Researcher: The target is a toxin from Candidatus Microthrix parvicella: MTGPRYELVPAALRHHIDIDDTLHAIDKALSEFHLDAEPPRRPHDRVLVIGPDRSGLLLEVVHIPTDTAYRVIHSMRLRPGTRAKYL

The starting design is a 66-residue minibinder: MARWKRYGRRSIPKNATDAEINRAEAELKQELRELGLDPDDPEVRFVYFPANGGRTNIKLYRREAQ

Here is the predicted structure of the unmutated complex.
């Protein structure tokens, strides 16, 4: 069976993380955190992934699991605030 | 280190129908078969990228050992 589908929204591309690094971080995730929806601004539950890029640098990646794909809404180098909150 | 290699790309309208999406994916899978690779391998992934002009790029990737 073919692997999962990913859908990148424009926000996931803003910090110029290569798709190879984003997929690597998801596949090699160190941690995953469920983030409850916070309507109206954040109407969907999300998953925060903290995992390495191909060089070992930690990324924060956020996706919304849907019936057909993982919708990636955020991918960037792990920020100190995110590190402090979740690690 | 594993790497994701891109084997193909299709441009479709953002508002493409399920049939148009399925056709695009089928064409990408057929191109992978023509290279002697199994498109039903769990290491094969479709990735949808936003593109200009109300379009979406569907790219087929396969994870390969280094």
């Amino acid at each position: 069976m073919t692997g999962p589908r990913y859908e990148l929204v424009p926000a996931a591309l803003r910090h110029h993380i290569d798709i190879d690094d984003t997929l690597h971080a998801i596949d090699k995730a160190l941690s995953e955190f469920h983030l409850d929806a916070e309507p109206p601004r954040r109407p969907h539950d999300r998953v925060l992934v903290i995992g390495p890029d191909r060089s070992g640098l930690l990324l924060e990646v956020v996706h919304i699991p849907t019936d057909t794909a993982y919708r990636v809404i955020h991918s960037m180098r792990l920020r100190p605030g995110t590190r402090a909150k979740y690690l | 280190m594993a790497r994701w290699k891109r084997y193909g790309r299709r441009s479709i309208p953002k508002n493409a129908t399920d049939a148009e999406i399925n056709r695009a994916e089928a064409e990408l899978k057929q191109e992978l078969r023509e290279l002697g690779l199994d498109p039903d391998d769990p290491e094969v992934r479709f990735v949808y990228f936003p593109a200009n002009g109300g379009r979406t790029n569907i790219k087929l990737y396969r994870r390969e050992a280094q």

Where do they meet?

Modeller: The binder's second strand pairs with the target's strand at Tyr6 and Leu8. A binder loop holds the target's N-terminus, and other side chains reach the target helix running from Ile19 to Lys28. All structures and outcomes here come from computation, not measurement.

Researcher: How does the binder mutant D40A compare with the starting baseline?

Modeller: It is predicted to fall far short, with no reliable placement. Asp40 makes backbone hydrogen bonds to target Met1 and Thr2. Alanine could too, so perhaps the aspartate side chain shapes the loop.

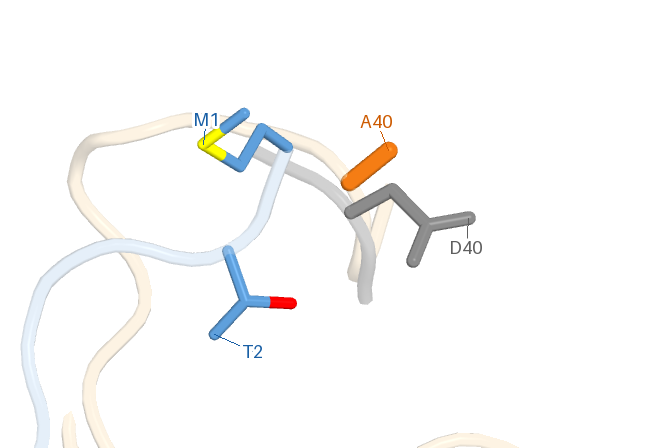
D40A near target Met1 and Thr2, with old side chains gray, new ones orange and target residues blue. The close-ups each come from a single predicted structure, whose polar contacts are dashed; a bond that most other predictions lack is treated as absent in the text.

Researcher: Would R3Q with V47S leave binding unaffected?

Modeller: No, predicted binding drops sharply and the pose is uncertain. Glutamine removes a positive charge near target Arg54, but polar serine may poorly replace valine against target Tyr6 and Ile19.

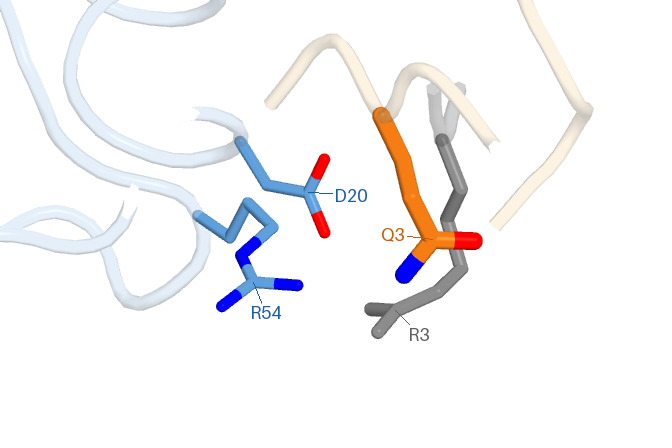
R3Q overlaid on the earlier pose, near target Asp20 and Arg54.

Researcher: My colleague expects poorer binding from R3K, W4R, R45L and F49H. Do you agree?

Modeller: Yes, modelled binding weakens, without a dependable pose. Trp4 lies against target Leu23, and Phe49 against Leu8 and Ile19. Polar replacements may suit these greasy surfaces badly, though neither is isolated.

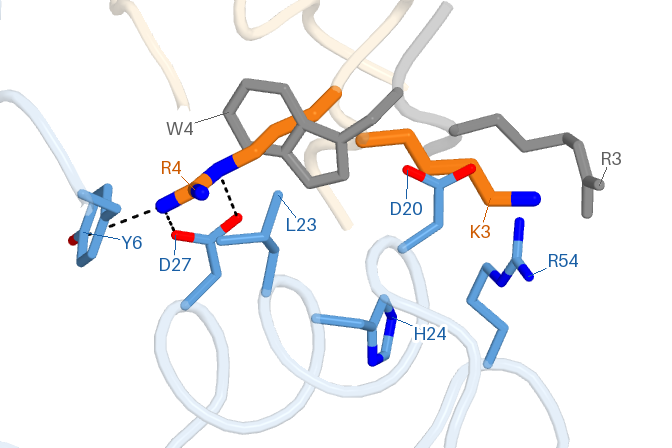
W4R and R3K with target Leu23, Asp27 and Arg54.

Researcher: Better or worse after R45K?

Modeller: Worse, by prediction, and the docking is unclear. Arg45 rests on target Gly3, Pro4 and Tyr6. Lysine keeps the charge, so charge alone seems insufficient.

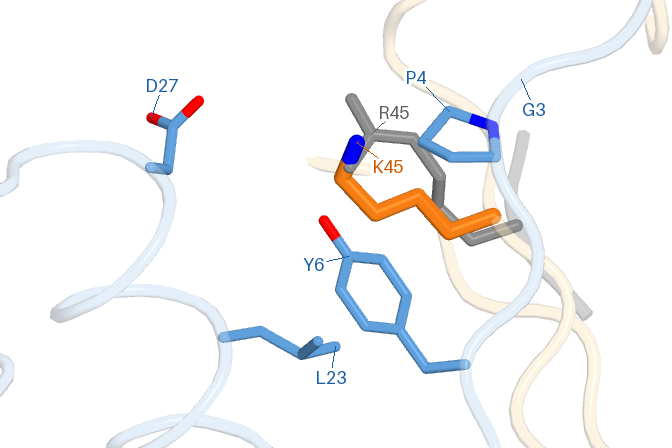
R45K with target Gly3, Pro4 and Tyr6.

Researcher: How does E25D, D41L, P42Q and R45A together compare?

Modeller: It falls short in the prediction, with no trustworthy pose. Shortening Glu25 may strain its salt bridge to target Arg5, and alanine offers target Tyr6 little surface. Asp41 and Pro42 only graze the target.

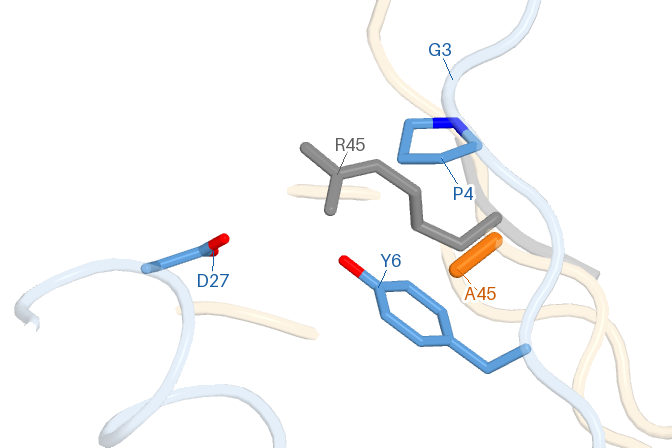
R45A overlaid on the earlier pose, near target Pro4 and Tyr6.

Researcher: Is binding unchanged by M1I, R45Q, Y48L and P50Y?

Modeller: No, it is expected to fall steeply, and the placement is unresolved. All four positions contact the target in the baseline. Bulky tyrosine might not fit where Pro50 meets target Leu8, Pro10 and Leu13.

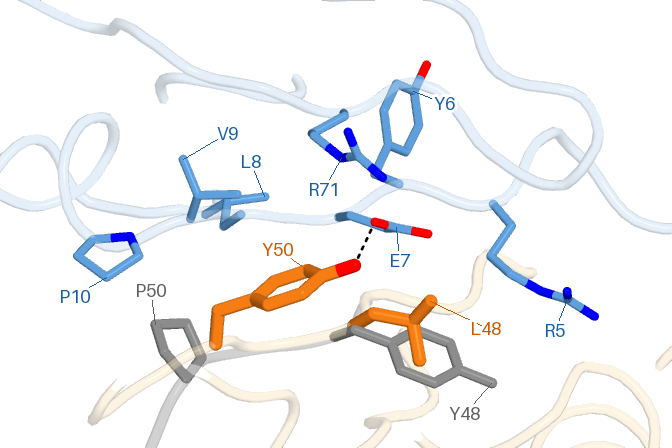
P50Y and Y48L with target Glu7, Leu8 and Pro10.

Researcher: Does E25W with F49W bind more poorly, as my colleague thinks?

Modeller: Yes, far more poorly in the model, with no convincing pose. Tryptophan cannot replace Glu25's salt bridge to target Arg5, and at 49 it may crowd target Leu8 and Ile19.

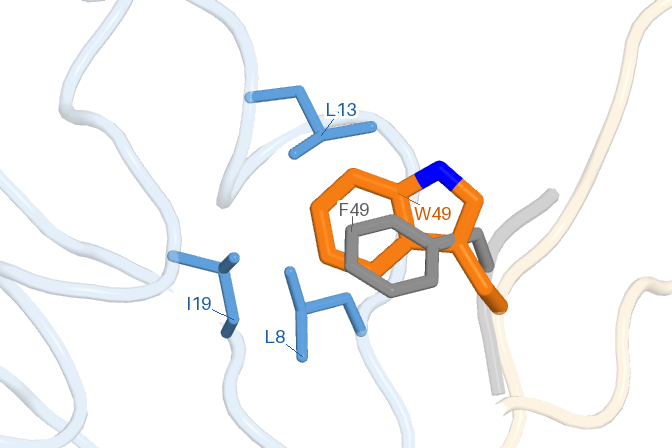
F49W overlaid on the earlier pose, with target Leu8, Leu13 and Ile19.

Researcher: Would R45L alone bind better or worse?

Modeller: Better, as computed, so it becomes the baseline. Leucine gives up target Gly3 and Pro4 but keeps Tyr6. Its nonpolar branch plausibly suits that ring, although the contacts alone don't explain the gain.

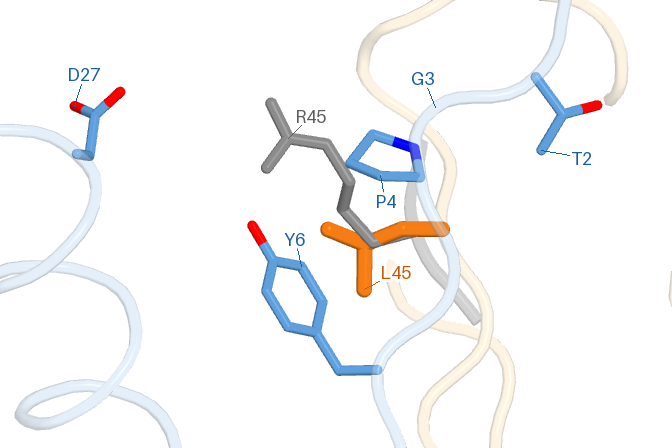
R45L with target Gly3, Pro4 and Tyr6.

Researcher: How does a mutant with W4F, L45R, F49L and K59E compare?

Modeller: It is predicted to outperform the baseline by far, and replaces it. Trp4 lay on target Asp20 and Leu23. Phe4 loses a backbone hydrogen bond to Asp20 but also covers His24 and Asp27. The restored Arg45 touches target Pro4 and Tyr6 and now forms a salt bridge with Asp27.

Leu49 keeps target Leu8 and Ile19 but releases Leu13, while Glu59 makes no lasting contact. Binder Val47 and Tyr61 also reach target Leu23. The binder may sit better against the helix, but no single mutation can claim the credit.

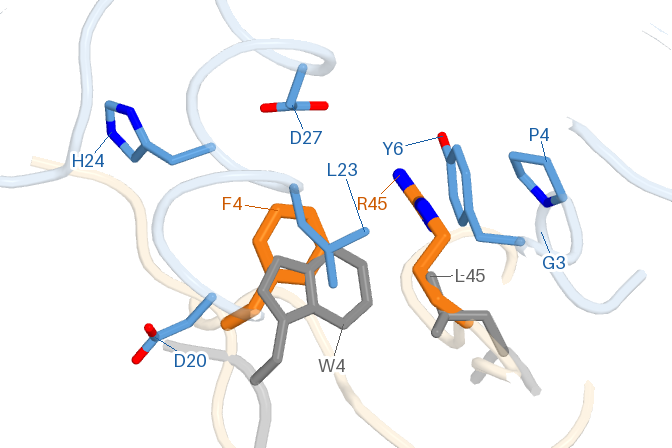
W4F and L45R with target Tyr6, Leu23, His24 and Asp27.

Researcher: Would D40G, R45W, V47M and P50L leave binding unaffected?

Modeller: No, computed binding drops heavily, with no settled pose. Tryptophan cannot form the salt bridge to target Asp27, glycine may loosen the loop, and larger residues at 47 and 50 could crowd the hydrophobic patch.

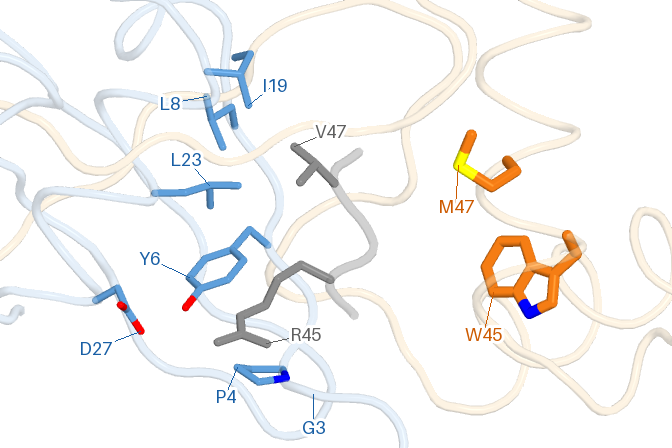
R45W and V47M overlaid on the earlier pose, with target Tyr6, Ile19 and Asp27.

Researcher: My colleague thinks A2D with R63K binds more poorly. Does it?

Modeller: No, it is predicted to bind more strongly and becomes the baseline. Ala2 only brushes target His24, whereas Asp2 forms a salt bridge with Lys28. Lys63 preserves arginine's salt bridge to target Asp27. The new charge pair is the likelier cause, though it isn't tested alone.

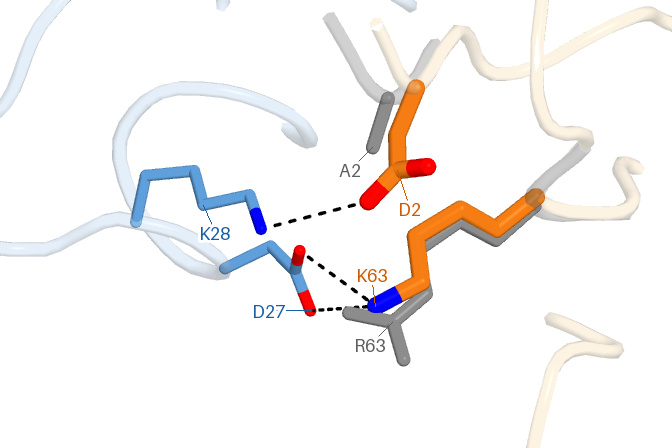
R63K and A2D with target Asp27 and Lys28.

Researcher: Better or worse after D2V, R3K, Y48F and L49F?

Modeller: Much worse, the model suggests. Val2 touches target Lys28 but loses the salt bridge, and Lys3 leaves target Arg54. Phe48 keeps the strand pairing while trading target Glu7 for Arg5. Phe49 loses target Leu8. These losses probably add up.

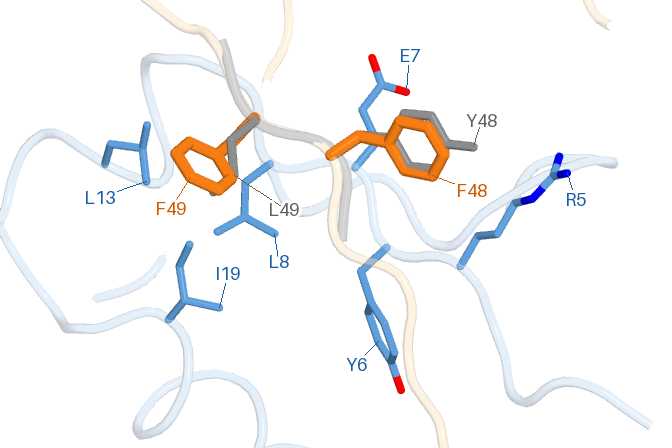
Y48F and L49F with target Arg5, Glu7, Leu8 and Ile19.

Researcher: How does F4Y, E25N, R45I and F46L together compare?

Modeller: It is predicted to fall well below the baseline, and cannot be placed reliably. The mutations remove the binder's partners in salt bridges to target Arg5 and Asp27, which may matter alongside the two altered rings.

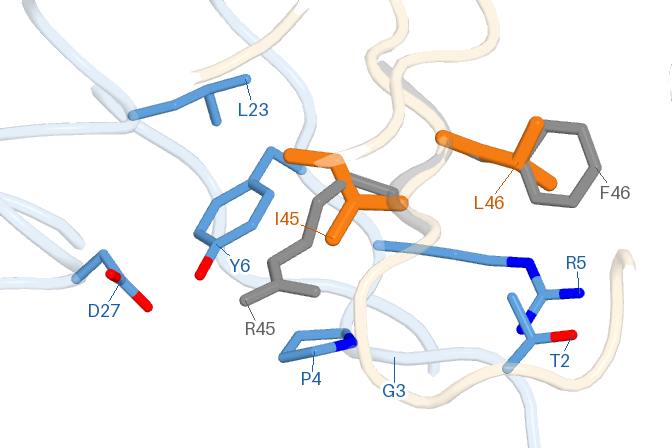
F46L and R45I overlaid on the earlier pose, with target Arg5, Tyr6 and Asp27.

Researcher: Is binding unaffected by M1F, D40E, V44K and Y61F?

Modeller: No, a large drop is predicted, with the pose in doubt. Asp40 and Val44 hold the target's N-terminus, where longer side chains may not fit. Tyr61, against target Ile19 and Leu23, also loses its hydroxyl.

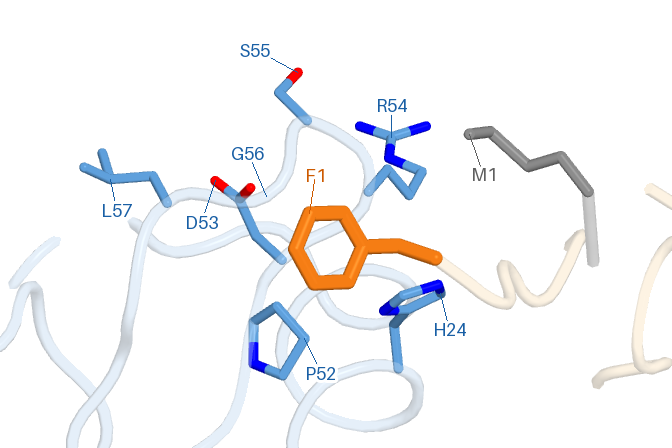
M1F overlaid on the earlier pose, near target His24 and Arg54.

Researcher: Is my colleague right to expect poorer binding from K29A, Y48R, E59D and E64D?

Modeller: Yes, much poorer in the model. Ala29 removes a like charge near target Arg5, and Arg48 keeps the strand pairing and contact with target Glu7. Yet binder Phe4 loses target His24 and Asp27, and binder Pro39 loses its hydrogen bond to Thr2. The mutated residues' own contacts don't explain this.

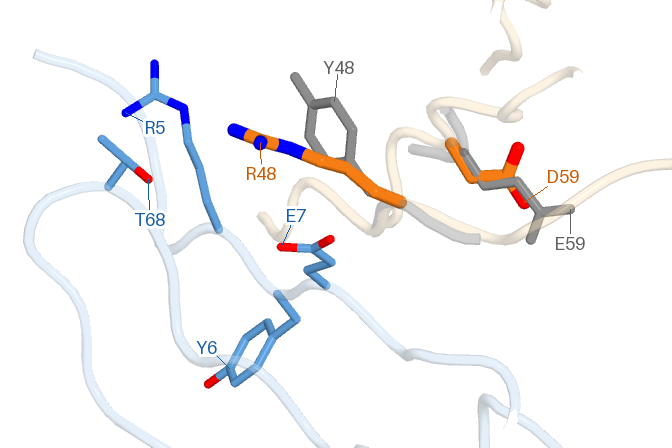
Y48R and E59D with target Arg5, Tyr6 and Glu7.

Researcher: Better or worse with F4Y, K29S, R45Q and Y48D?

Modeller: Far worse, by prediction, with no clear docking. Glutamine gives up the charge pairing with target Asp27, and Asp48 may repel target Glu7.

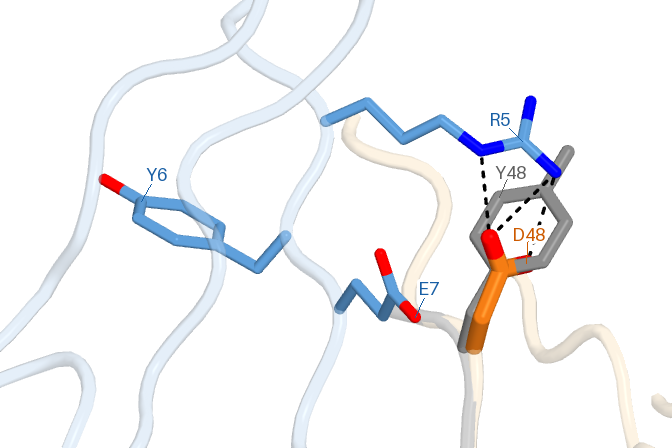
Y48D with target Arg5, Tyr6 and Glu7.

Researcher: How does D41S with Y48R compare?

Modeller: Its predicted binding is far weaker. Ser41, like aspartate, only skims the target. Arg48 keeps its backbone bonds but leaves target Glu7, and binder Pro39 and Phe46 lose Thr2 and Arg5 respectively. Tyrosine's ring may help seat the strand.

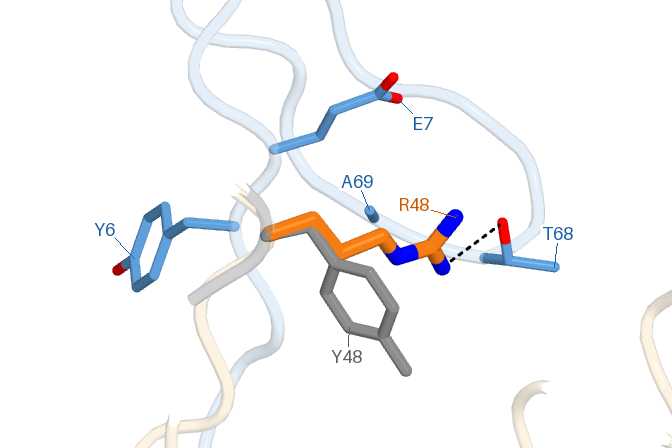
Y48R with target Tyr6 and Glu7.

Researcher: Would F46L with Y61R leave binding unaffected?

Modeller: No, modelled binding falls sharply. Leu46 keeps phenylalanine's contacts. Arg61 gains a salt bridge to target Asp20 but abandons Ile19 and Leu23, and binder Asp2 loses target Lys28. The new charge pair apparently cannot repay those losses.

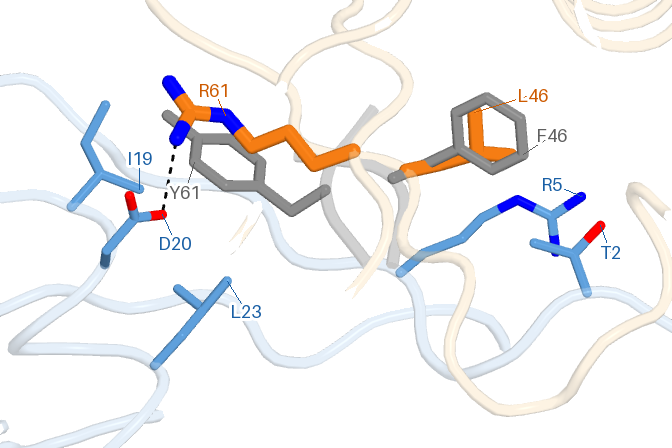
F46L and Y61R with target Arg5, Ile19, Asp20 and Leu23.

Researcher: Which design is best overall?

Modeller: The one carrying A2D, W4F, F49L, K59E and R63K, with Arg45 restored. It is predicted to bind far better than the start, through a confidently modelled interface: MDRFKRYGRRSIPKNATDAEINRAEAELKQELRELGLDPDDPEVRFVYLPANGGRTNIELYRKEAQ

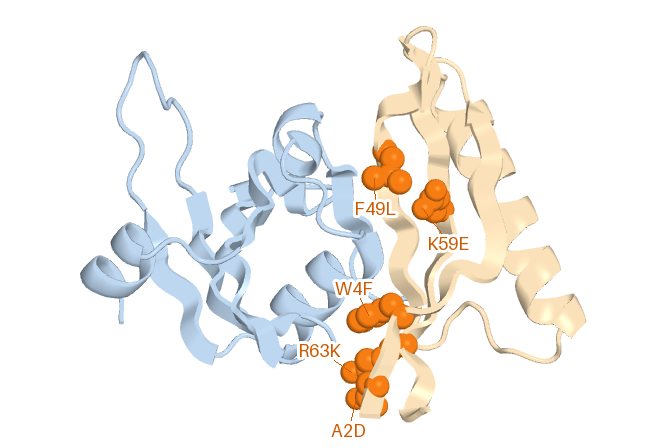
The final complex, with the target pale blue, the binder pale orange and side chains that differ from the start as orange spheres.

Researcher: What does this target want from a binder?

Modeller: The predictions favor backbone pairing from binder Phe46 and Tyr48 to target Tyr6 and Leu8, with Asp40 and Val44 holding the target's N-terminus. They favor hydrophobic cover from binder Phe4, Val47, Leu49, Pro50 and Tyr61 over target Leu8, Leu13, Ile19 and Leu23. Around that, charges pair up: binder Asp2 with target Lys28, Glu25 with Arg5, and Arg45 and Lys63 with Asp27. Position 45 depends on context, since leucine beats arginine in the starting design.

They disfavor alanine at 40 and lysine at 45. Less certainly, because those mutations come in groups, they disfavor replacing Tyr48, removing salt bridges, and putting polar or oversized side chains on the hydrophobic patch.